# Side chains at the interface: a minibinder for a RES domain-containing protein

The target is a bacterial RES domain-containing protein.

Target sequence: MLVFRASRRPRAAFDPLDSSASVARDGWRFNDKRSEILYTAEVQSLSILEVAARPGWDTVSELTIAAIEVPDGSVVDLSDLGIVLPSNWNLRPAGPNAQSIGGEFLAAVDREAAAGRRVCGVRVPSVISTTDHNILLDPRQKASYSVASWARIPFNWLVGTAT

Starting minibinder sequence: LRMLKPYLKLFQDAYAILAPRYNALEASGDDSQDTLDWMAYLMKLMIGFQKQIDRSKVEIREAIAAGQTDDDDN

This is the structural model for those sequences.
Amino acid sequence: MLVFRASRRPRAAFDPLDSSASVARDGWRFNDKRSEILYTAEVQSLSILEVAARPGWDTVSELTIAAIEVPDGSVVDLSDLGIVLPSNWNLRPAGPNAQSIGGEFLAAVDREAAAGRRVCGVRVPSVISTTDHNILLDPRQKASYSVASWARIPFNWLVGTAT
Amino acid sequence: LRMLKPYLKLFQDAYAILAPRYNALEASGDDSQDTLDWMAYLMKLMIGFQKQIDRSKVEIREAIAAGQTDDDDN
């Protein structure tokens, strides 16, 4: 199964399996400081929008995209793990209810492994897409992931400034 | 040409993600400042990706006019 991660950095400065930024501050939407999570997108186009949606997007001249191979059948829905998506998951900024999901996911991975089932990732909603998901990956299993391919997508945000 | 067509599709797919989200927010009738700010930001992205789409179409047309074809070797 392929999942996607994009960066404003060139390929030489981008490790798509490094999730340390998710705990460098107060966590991200679906994790707190105590639960390191590797964030990916279900589709390539969503991965570029998540990077493009950050401040300074109008200065970006290119994006680097990694396609990451994850074990088949190891990505599940939140409901398959008994995890309830809080109704306020989409707060701006992210609230503690959504941030608790990362820890719940990692605990569920351990519980599934004890039951003989492999879970590497879980589908979560995106604030950008109405239909496509982000995939939260367990970074403790990154030896099972591989970068299958790379893409370099040029942009020119200054084109058509006269409209 | 081999790279230009995948870039056009990628930009079109990105625009296709943004438009339903923008339309859903507009249709909700929610006029809170947070929702209006989000809609304005989505519109900026949609304009930017539309410009990328338009540029990609021109580049493809120019490559064809210059005699380029898809490379069947990849």
């Amino acid at each position: 199964m392929l999942v996607f991660r994009a960066s404003r950095r060139p390929r030489a400065a981008f490790d798509p399996l490094d999730s340390s930024a998710s705990v460098a501050r107060d966590g991200w939407r679906f994790n707190d400081k105590r639960s390191e999570i590797l964030y990916t997108a279900e589709v390539q186009s969503l991965s570029i929008l998540e990077v493009a949606a950050r401040p300074g997007w109008d200065t970006v001249s290119e994006l680097t995209i990694a396609a990451i191979e994850v074990p088949d059948g190891s990505v599940v829905d939140l409901s398959d793990l008994g995890i309830v998506l809080p109704s306020n998951w989409n707060l701006r900024p992210a609230g503690p209810n959504a941030q608790s999901i990362g820890g719940e996911f990692l605990a569920a991975v351990d519980r599934e492994a004890a039951a003989g089932r492999r879970v590497c990732g879980v589908r979560v909603p995106s604030v950008i897409s109405t239909t496509d998901h982000n995939i939260l990956l367990d970074p403790r299993q990154k030896a099972s992931y591989s970068v299958a391919s790379w893409a370099r997508i040029p942009f020119n945000w200054l084109v058509g400034t006269a409209t | 040409l081999r790279m230009l067509k995948p870039y056009l599709k990628l930009f079109q797919d990105a625009y296709a993600i943004l438009a339903p989200r923008y339309n859903a927010l507009e249709a909700s009738g929610d006029d809170s400042q947070d929702t209006l700010d989000w809609m304005a930001y989505l519109m900026k992205l949609m304009i930017g990706f539309q410009k990328q789409i338009d540029r990609s179409k021109v580049e493809i047309r120019e490559a064809i006019a210059a005699g380029q074809t898809d490379d069947d070797d990849n």

Nothing here has been measured in an assay: all structures and effects on binding are a model's predictions.

## Around the target's Ser45 and Leu49

The first mutant puts Asp13→Leu into helix 1 of the starting binder, our initial baseline. Computed binding goes down. Asp13 only grazes the target's Ser45, yet with leucine the model cannot place the binder reliably. So light a contact does not explain the loss, and Asp13 stays.

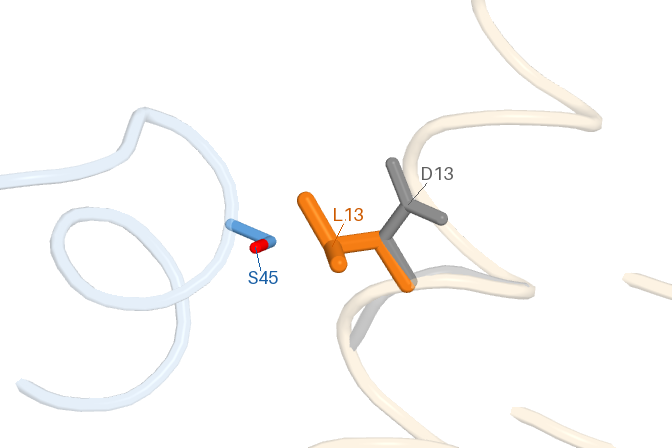
Asp13→Leu overlaid on the baseline pose near the target's Ser45, with the old side chain in gray, the new one in orange and target residues in blue. Throughout, dashed lines are the polar contacts of just the one model drawn; only those that persist from model to model count as bonds in the text.

With Phe49→Ile in the binder's helix 2, predicted binding is about the same. Phenylalanine rests against the target's Ile48, Leu49 and Phe155, while isoleucine trades Ile48 for Trp157. Other contacts shift too: the binder's Tyr41, for example, loses hydrogen bonds to the target backbone at Ala52 and Ala53 but meets Arg92. The gains and losses may cancel, and the baseline keeps Phe49.

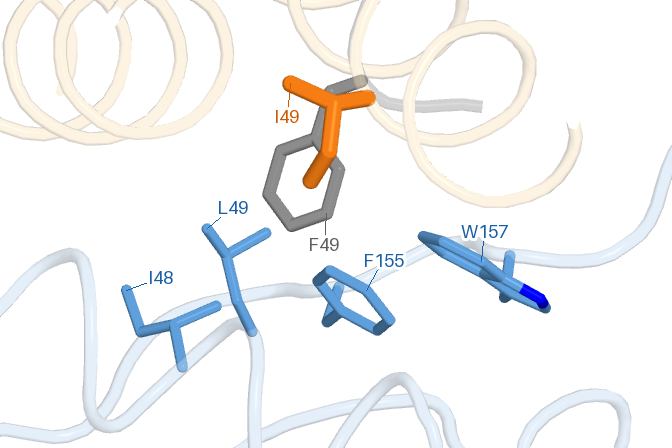
Phe49→Ile with the target's Ile48, Leu49, Phe155 and Trp157.

Leu18→Ile, in helix 1, makes predicted binding weaker. Leu18 lies against the target's Leu49, and the mutant has no dependable pose. Isoleucine is the same size but branches closer to the backbone, so shape may matter here as well as hydrophobicity.

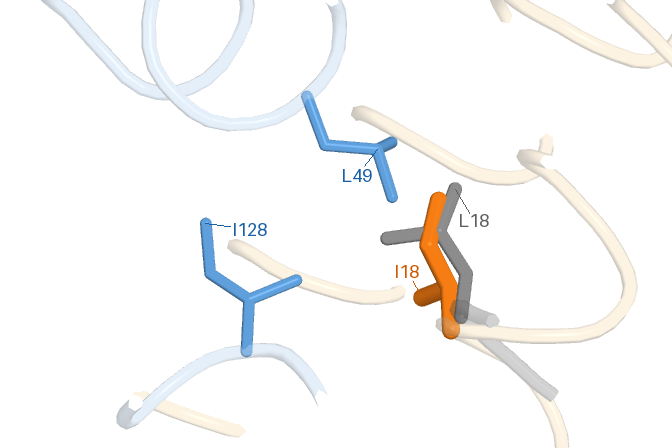
Leu18→Ile beside the target's Leu49 and Ile128.

The next mutant pairs Leu10→Asn with Asp13→Tyr in helix 1, and computed binding goes down. Leu10 nestles among the target's Gln44, Ser45, Ile48 and Ile153, with Asp13 just reaching Ser45; the new residues' contacts are uncertain. Polar asparagine probably suits the isoleucines poorly, but either substitution could be responsible.

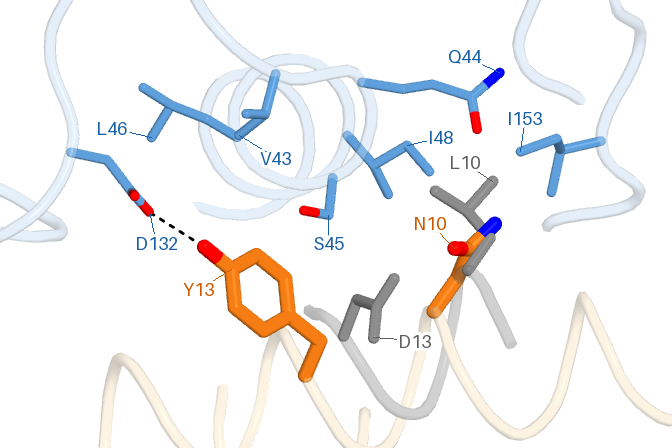
Leu10→Asn and Asp13→Tyr with target residues including Gln44, Ser45, Ile48 and Ile153.

## Along the target's Arg152 to Val159

Combining Tyr7→Leu in helix 1 with Arg55→Asn in helix 2 makes predicted binding stronger. Leu7 gives up tyrosine's hydrogen bond to the backbone of the target's Arg152 but still touches Ile153 and Pro154. Where Arg55 only brushes the target's Asn156, Asn55 hydrogen-bonds to the backbone of Val159. The binder's Tyr41 also loses its bond to the target's Ala52.

Leucine may be enough for the nonpolar patch, and a short amide may suit the nearby backbone, but their effects cannot be separated. Both substitutions enter the baseline.

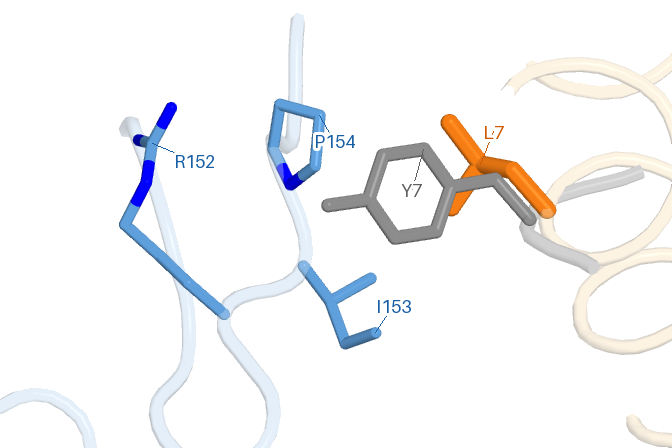
Tyr7→Leu with the target's Arg152, Ile153 and Pro154.

## The surface around the target's Leu49, Ala53 and Ile128

On this baseline, Leu18→Phe sends computed binding sharply down. Leucine's contact with the target's Leu49 gives way to an uncertain placement of the binder. A rigid aromatic ring may be too bulky for the space.

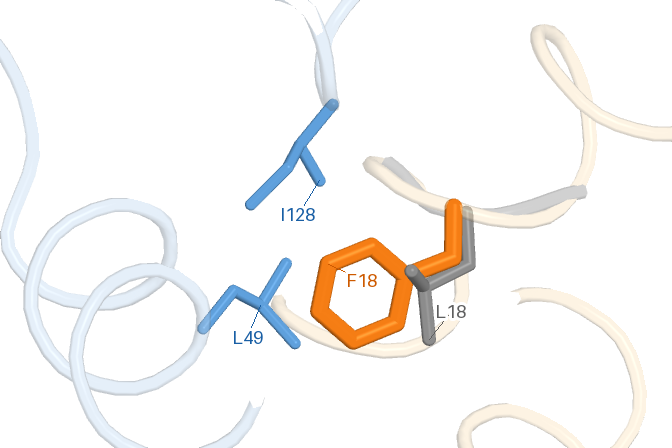
Leu18→Phe overlaid on the baseline pose, with the target's Leu49 and Ile128.

Ala14→Met in helix 1 comes together with Lys51→Gln in helix 2, and predicted binding is much weaker. Ala14 sits against the target's Leu49, while Lys51 bonds to the backbone of the target's Trp157 and leans on Val159. The mutant yields no trustworthy complex. Methionine could crowd a spot sized for a methyl group, though losing the lysine could also matter.

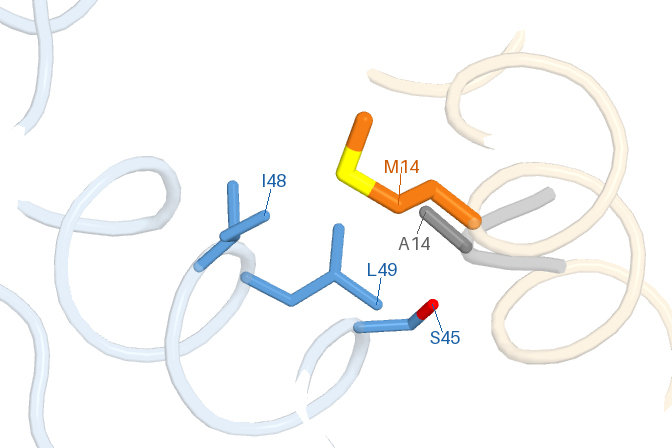
Ala14→Met with the target's Ser45, Ile48 and Leu49.

When helix 2 carries Trp38→Tyr, computed binding drops steeply. Tryptophan spans the target's loop residues Arg92, Val127 and Ile128, and with tyrosine the model settles on no clear arrangement. The smaller ring probably cannot cover the same surface.

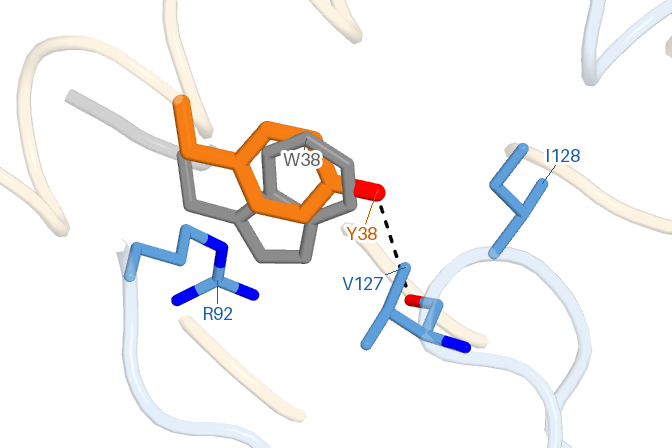
Trp38→Tyr with the target's Arg92, Val127 and Ile128.

Back in helix 1, Leu18→Tyr leaves predicted binding far weaker. No reliable contact replaces leucine's with the target's Leu49. Isoleucine, phenylalanine and tyrosine all fall short here, the rings by more, which suggests a snug site that suits leucine's size and branching.

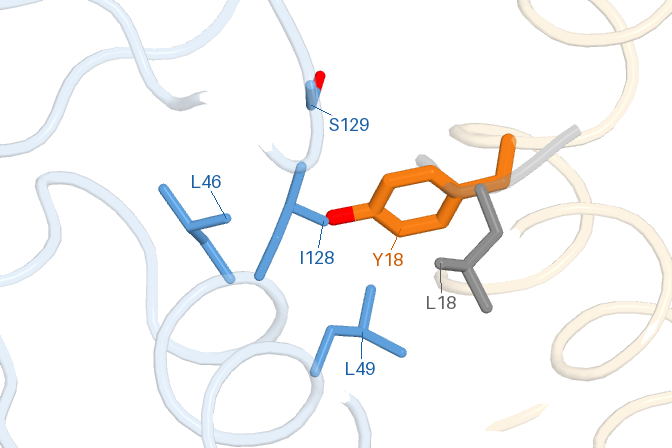
Leu18→Tyr among the target's Leu46, Leu49, Ile128 and Ser129.

Leu45→Phe, in helix 2, takes computed binding a long way down. In the baseline, Leu45 touches the target's Ala53; with phenylalanine the binder's position is unresolved. Packing against an alanine brings a side chain close to the target's helix, perhaps leaving no room for a ring. The baseline is unchanged.

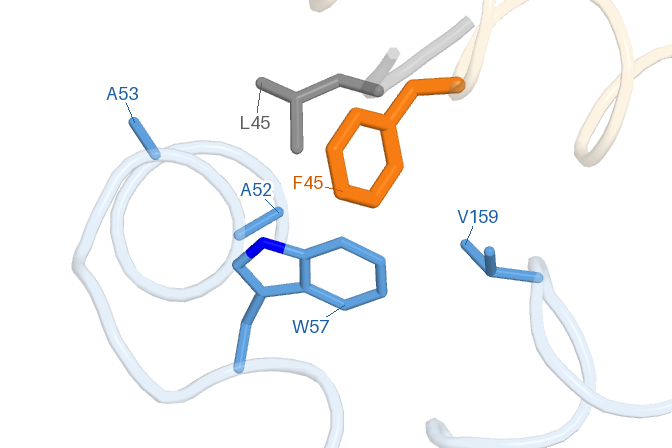
Leu45→Phe with the target's Ala52, Ala53, Trp57 and Val159.

## The target's Phe155 to Trp157 loop and its surroundings

With Gln52→Leu in helix 2, computed binding goes up. Glutamine touches the target's Asn156 and hydrogen-bonds to its backbone. Leucine cannot make that bond, but it lies against Phe155, Asn156 and Trp157, and the binder's Trp38 gains a hydrogen bond to the backbone of the target's Val127. Nonpolar contact with this aromatic stretch seems to be worth more than the lost bond. Leu52 joins the baseline.

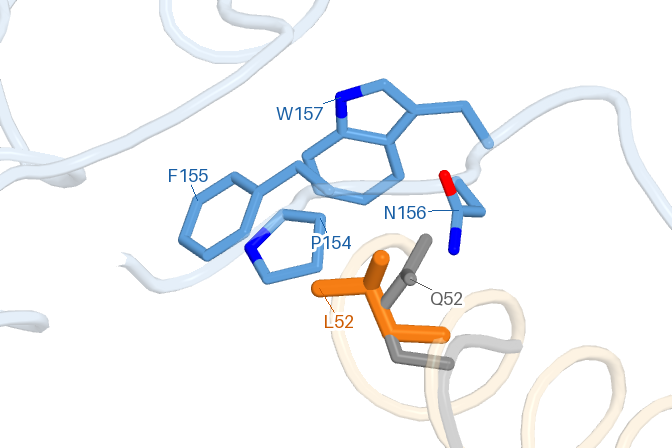
Gln52→Leu with the target's Pro154, Phe155, Asn156 and Trp157.

Another helix 2 mutant carries Leu45→Met and Glu59→Trp, and its predicted binding is much weaker. It alters both Leu45's contact with the target's Ala53 and Glu59's hydrogen bond to the target's Asn156, and no convincing pose emerges. A more flexible chain at 45, a bulky ring at 59 or both could account for the drop.

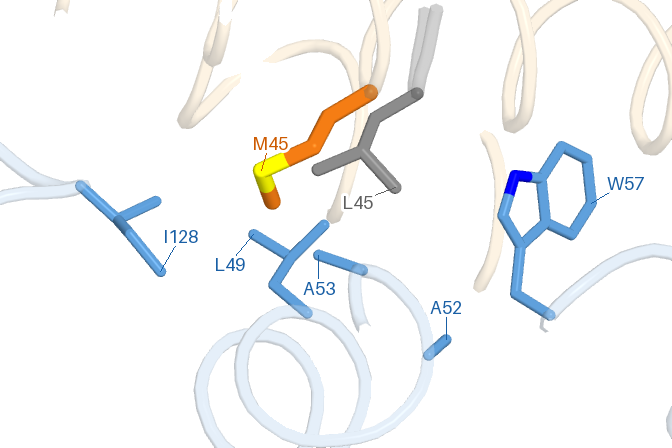
Leu45→Met with the target's Leu49, Ala52, Ala53, Trp57 and Ile128.

In helix 1, Leu10→Arg brings computed binding down heavily. Leucine fits among the target's Gln44, Ser45, Ile48 and Ile153, whereas the arginine mutant cannot be placed with confidence. Burying a charge beside isoleucines is likely to be costly, a reading consistent with the earlier mutant that has polar asparagine here.

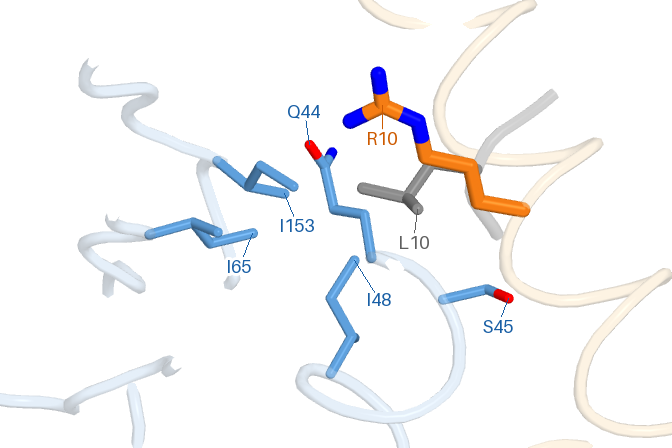
Leu10→Arg with the target's Gln44, Ser45, Ile48, Ile65 and Ile153.

Glu59→Phe, alone in helix 2, makes predicted binding far weaker. Phenylalanine's side chain cannot replace glutamate's hydrogen bond to the target's Asn156, and the modelled complex becomes doubtful. Both mutants with a ring at 59 fare poorly, suggesting a preference for a polar partner, though only this one isolates the position.

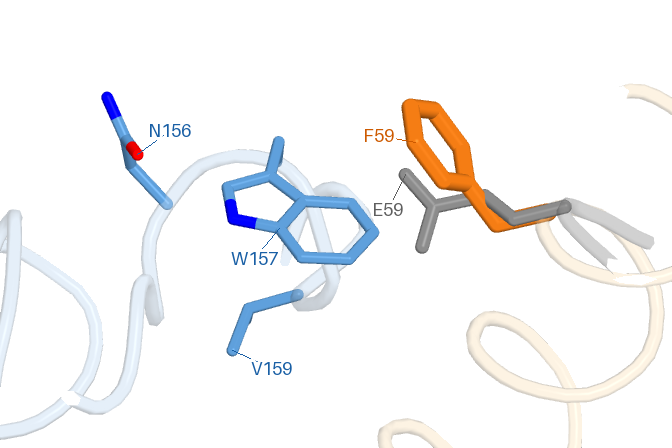
Glu59→Phe with the target's Asn156, Trp157 and Val159.

## The target's loops at Thr130 and Asn156

Pro20→Gly, in helix 1, gives stronger predicted binding. Either residue only skims the target's Thr130, so the contacts do not explain the gain. Removing proline may relax the helix just before the binder's Arg21, which bonds to this target loop. Gly20 is carried into the baseline.

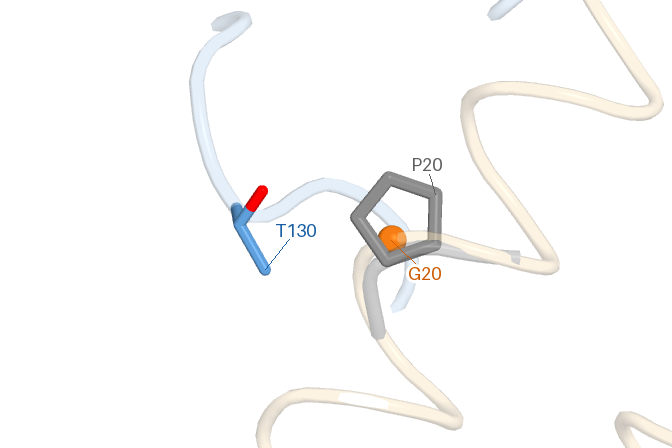
Pro20→Gly near the target's Thr130.

For Arg21→Gln in helix 1 plus Gly48→Ile in helix 2, computed binding goes down sharply. Arginine hydrogen-bonds to the target backbone at Ser126, Val127 and Ser129. Glutamine keeps only the Val127 bond, though it still touches Ile128 and Thr130. Ile48 presses against the target's Trp57, where glycine scarcely reaches Trp57 or Trp157.

Elsewhere, the binder's Phe11, Lys51 and Leu52 lose contact with the target's Phe155, Trp157 and Asn156, respectively. The shorter glutamine may hold its loop less well, and the added bulk at 48 may nudge the other loop away, but neither effect is tested alone.

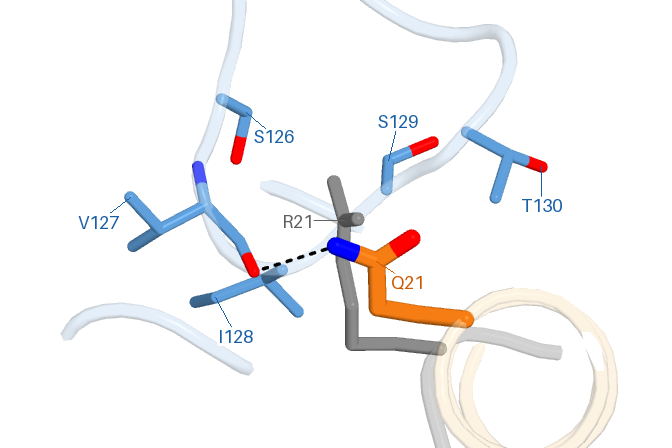
Arg21→Gln with the target's loop from Ser126 to Thr130.

Pairing Leu7→Ile in helix 1 with Leu52→Gln in helix 2 makes predicted binding much weaker. In the baseline, Leu7 meets the target's Pro154 and Leu52 covers its Phe155, Asn156 and Trp157; the mutant's contacts are too uncertain to read. Restoring glutamine undoes a favorable substitution and plausibly contributes, while isoleucine's share is unknown. Neither is kept.

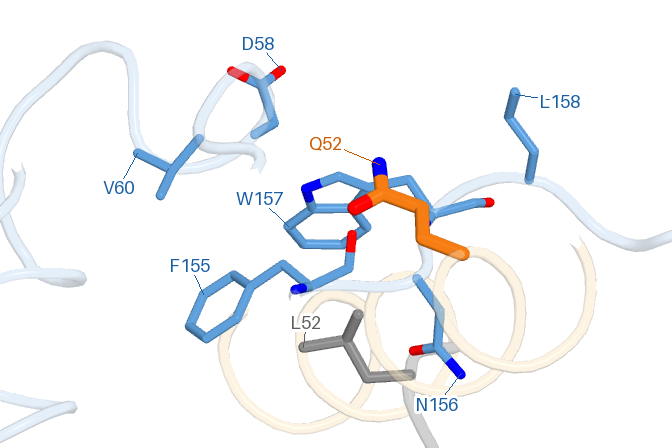
Leu52→Gln overlaid on the baseline pose, with target residues including Phe155, Asn156, Trp157 and Leu158.

## The whole interface

The best design in the series carries Tyr7→Leu, Pro20→Gly, Gln52→Leu and Arg55→Asn. Its predicted binding is much stronger than the starting binder's, and its interface is modelled with confidence.

Final sequence: LRMLKPLLKLFQDAYAILAGRYNALEASGDDSQDTLDWMAYLMKLMIGFQKLIDNSKVEIREAIAAGQTDDDDN

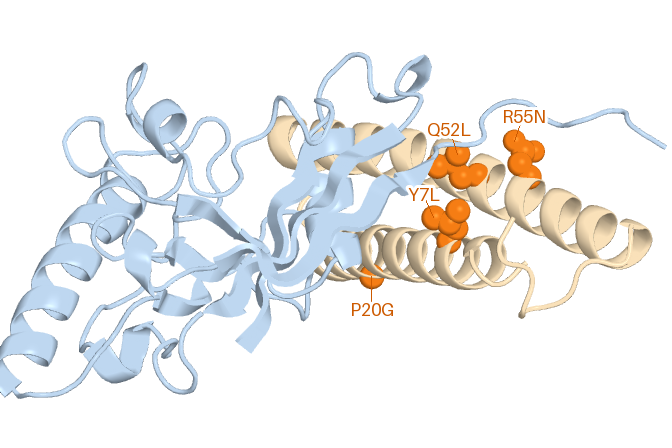
The final complex, with the target in pale blue, the binder in pale orange and the side chains that differ from the start as orange spheres.

The predictions favor closely fitted nonpolar side chains against the target's helix from Gln44 to Ala53. The binder supplies Leu10, Ala14, Ile17 and Leu18 from helix 1, and Leu45 and Phe49 from helix 2, with isoleucine doing about as well at 49. At the target's Ser126 to Thr130 loop, they favor a broad tryptophan at binder position 38 and a long hydrogen-bond donor, arginine, at 21, preceded by glycine rather than proline.

Along the target's Ile153 to Val159, the favored design mixes nonpolar contact from its Leu7, Phe11 and Leu52 with hydrogen bonds from its Asn55, Ser56 and Glu59. Support is clearest for Leu52 and Glu59, since binder positions 7 and 55, like 14 and 21, change only in paired substitutions.

The predictions argue against aromatic rings at binder positions 18, 45 and 59, arginine at 10 and leucine at 13. Even conservative swaps, such as isoleucine at 18 or tyrosine at 38, are expected to weaken binding.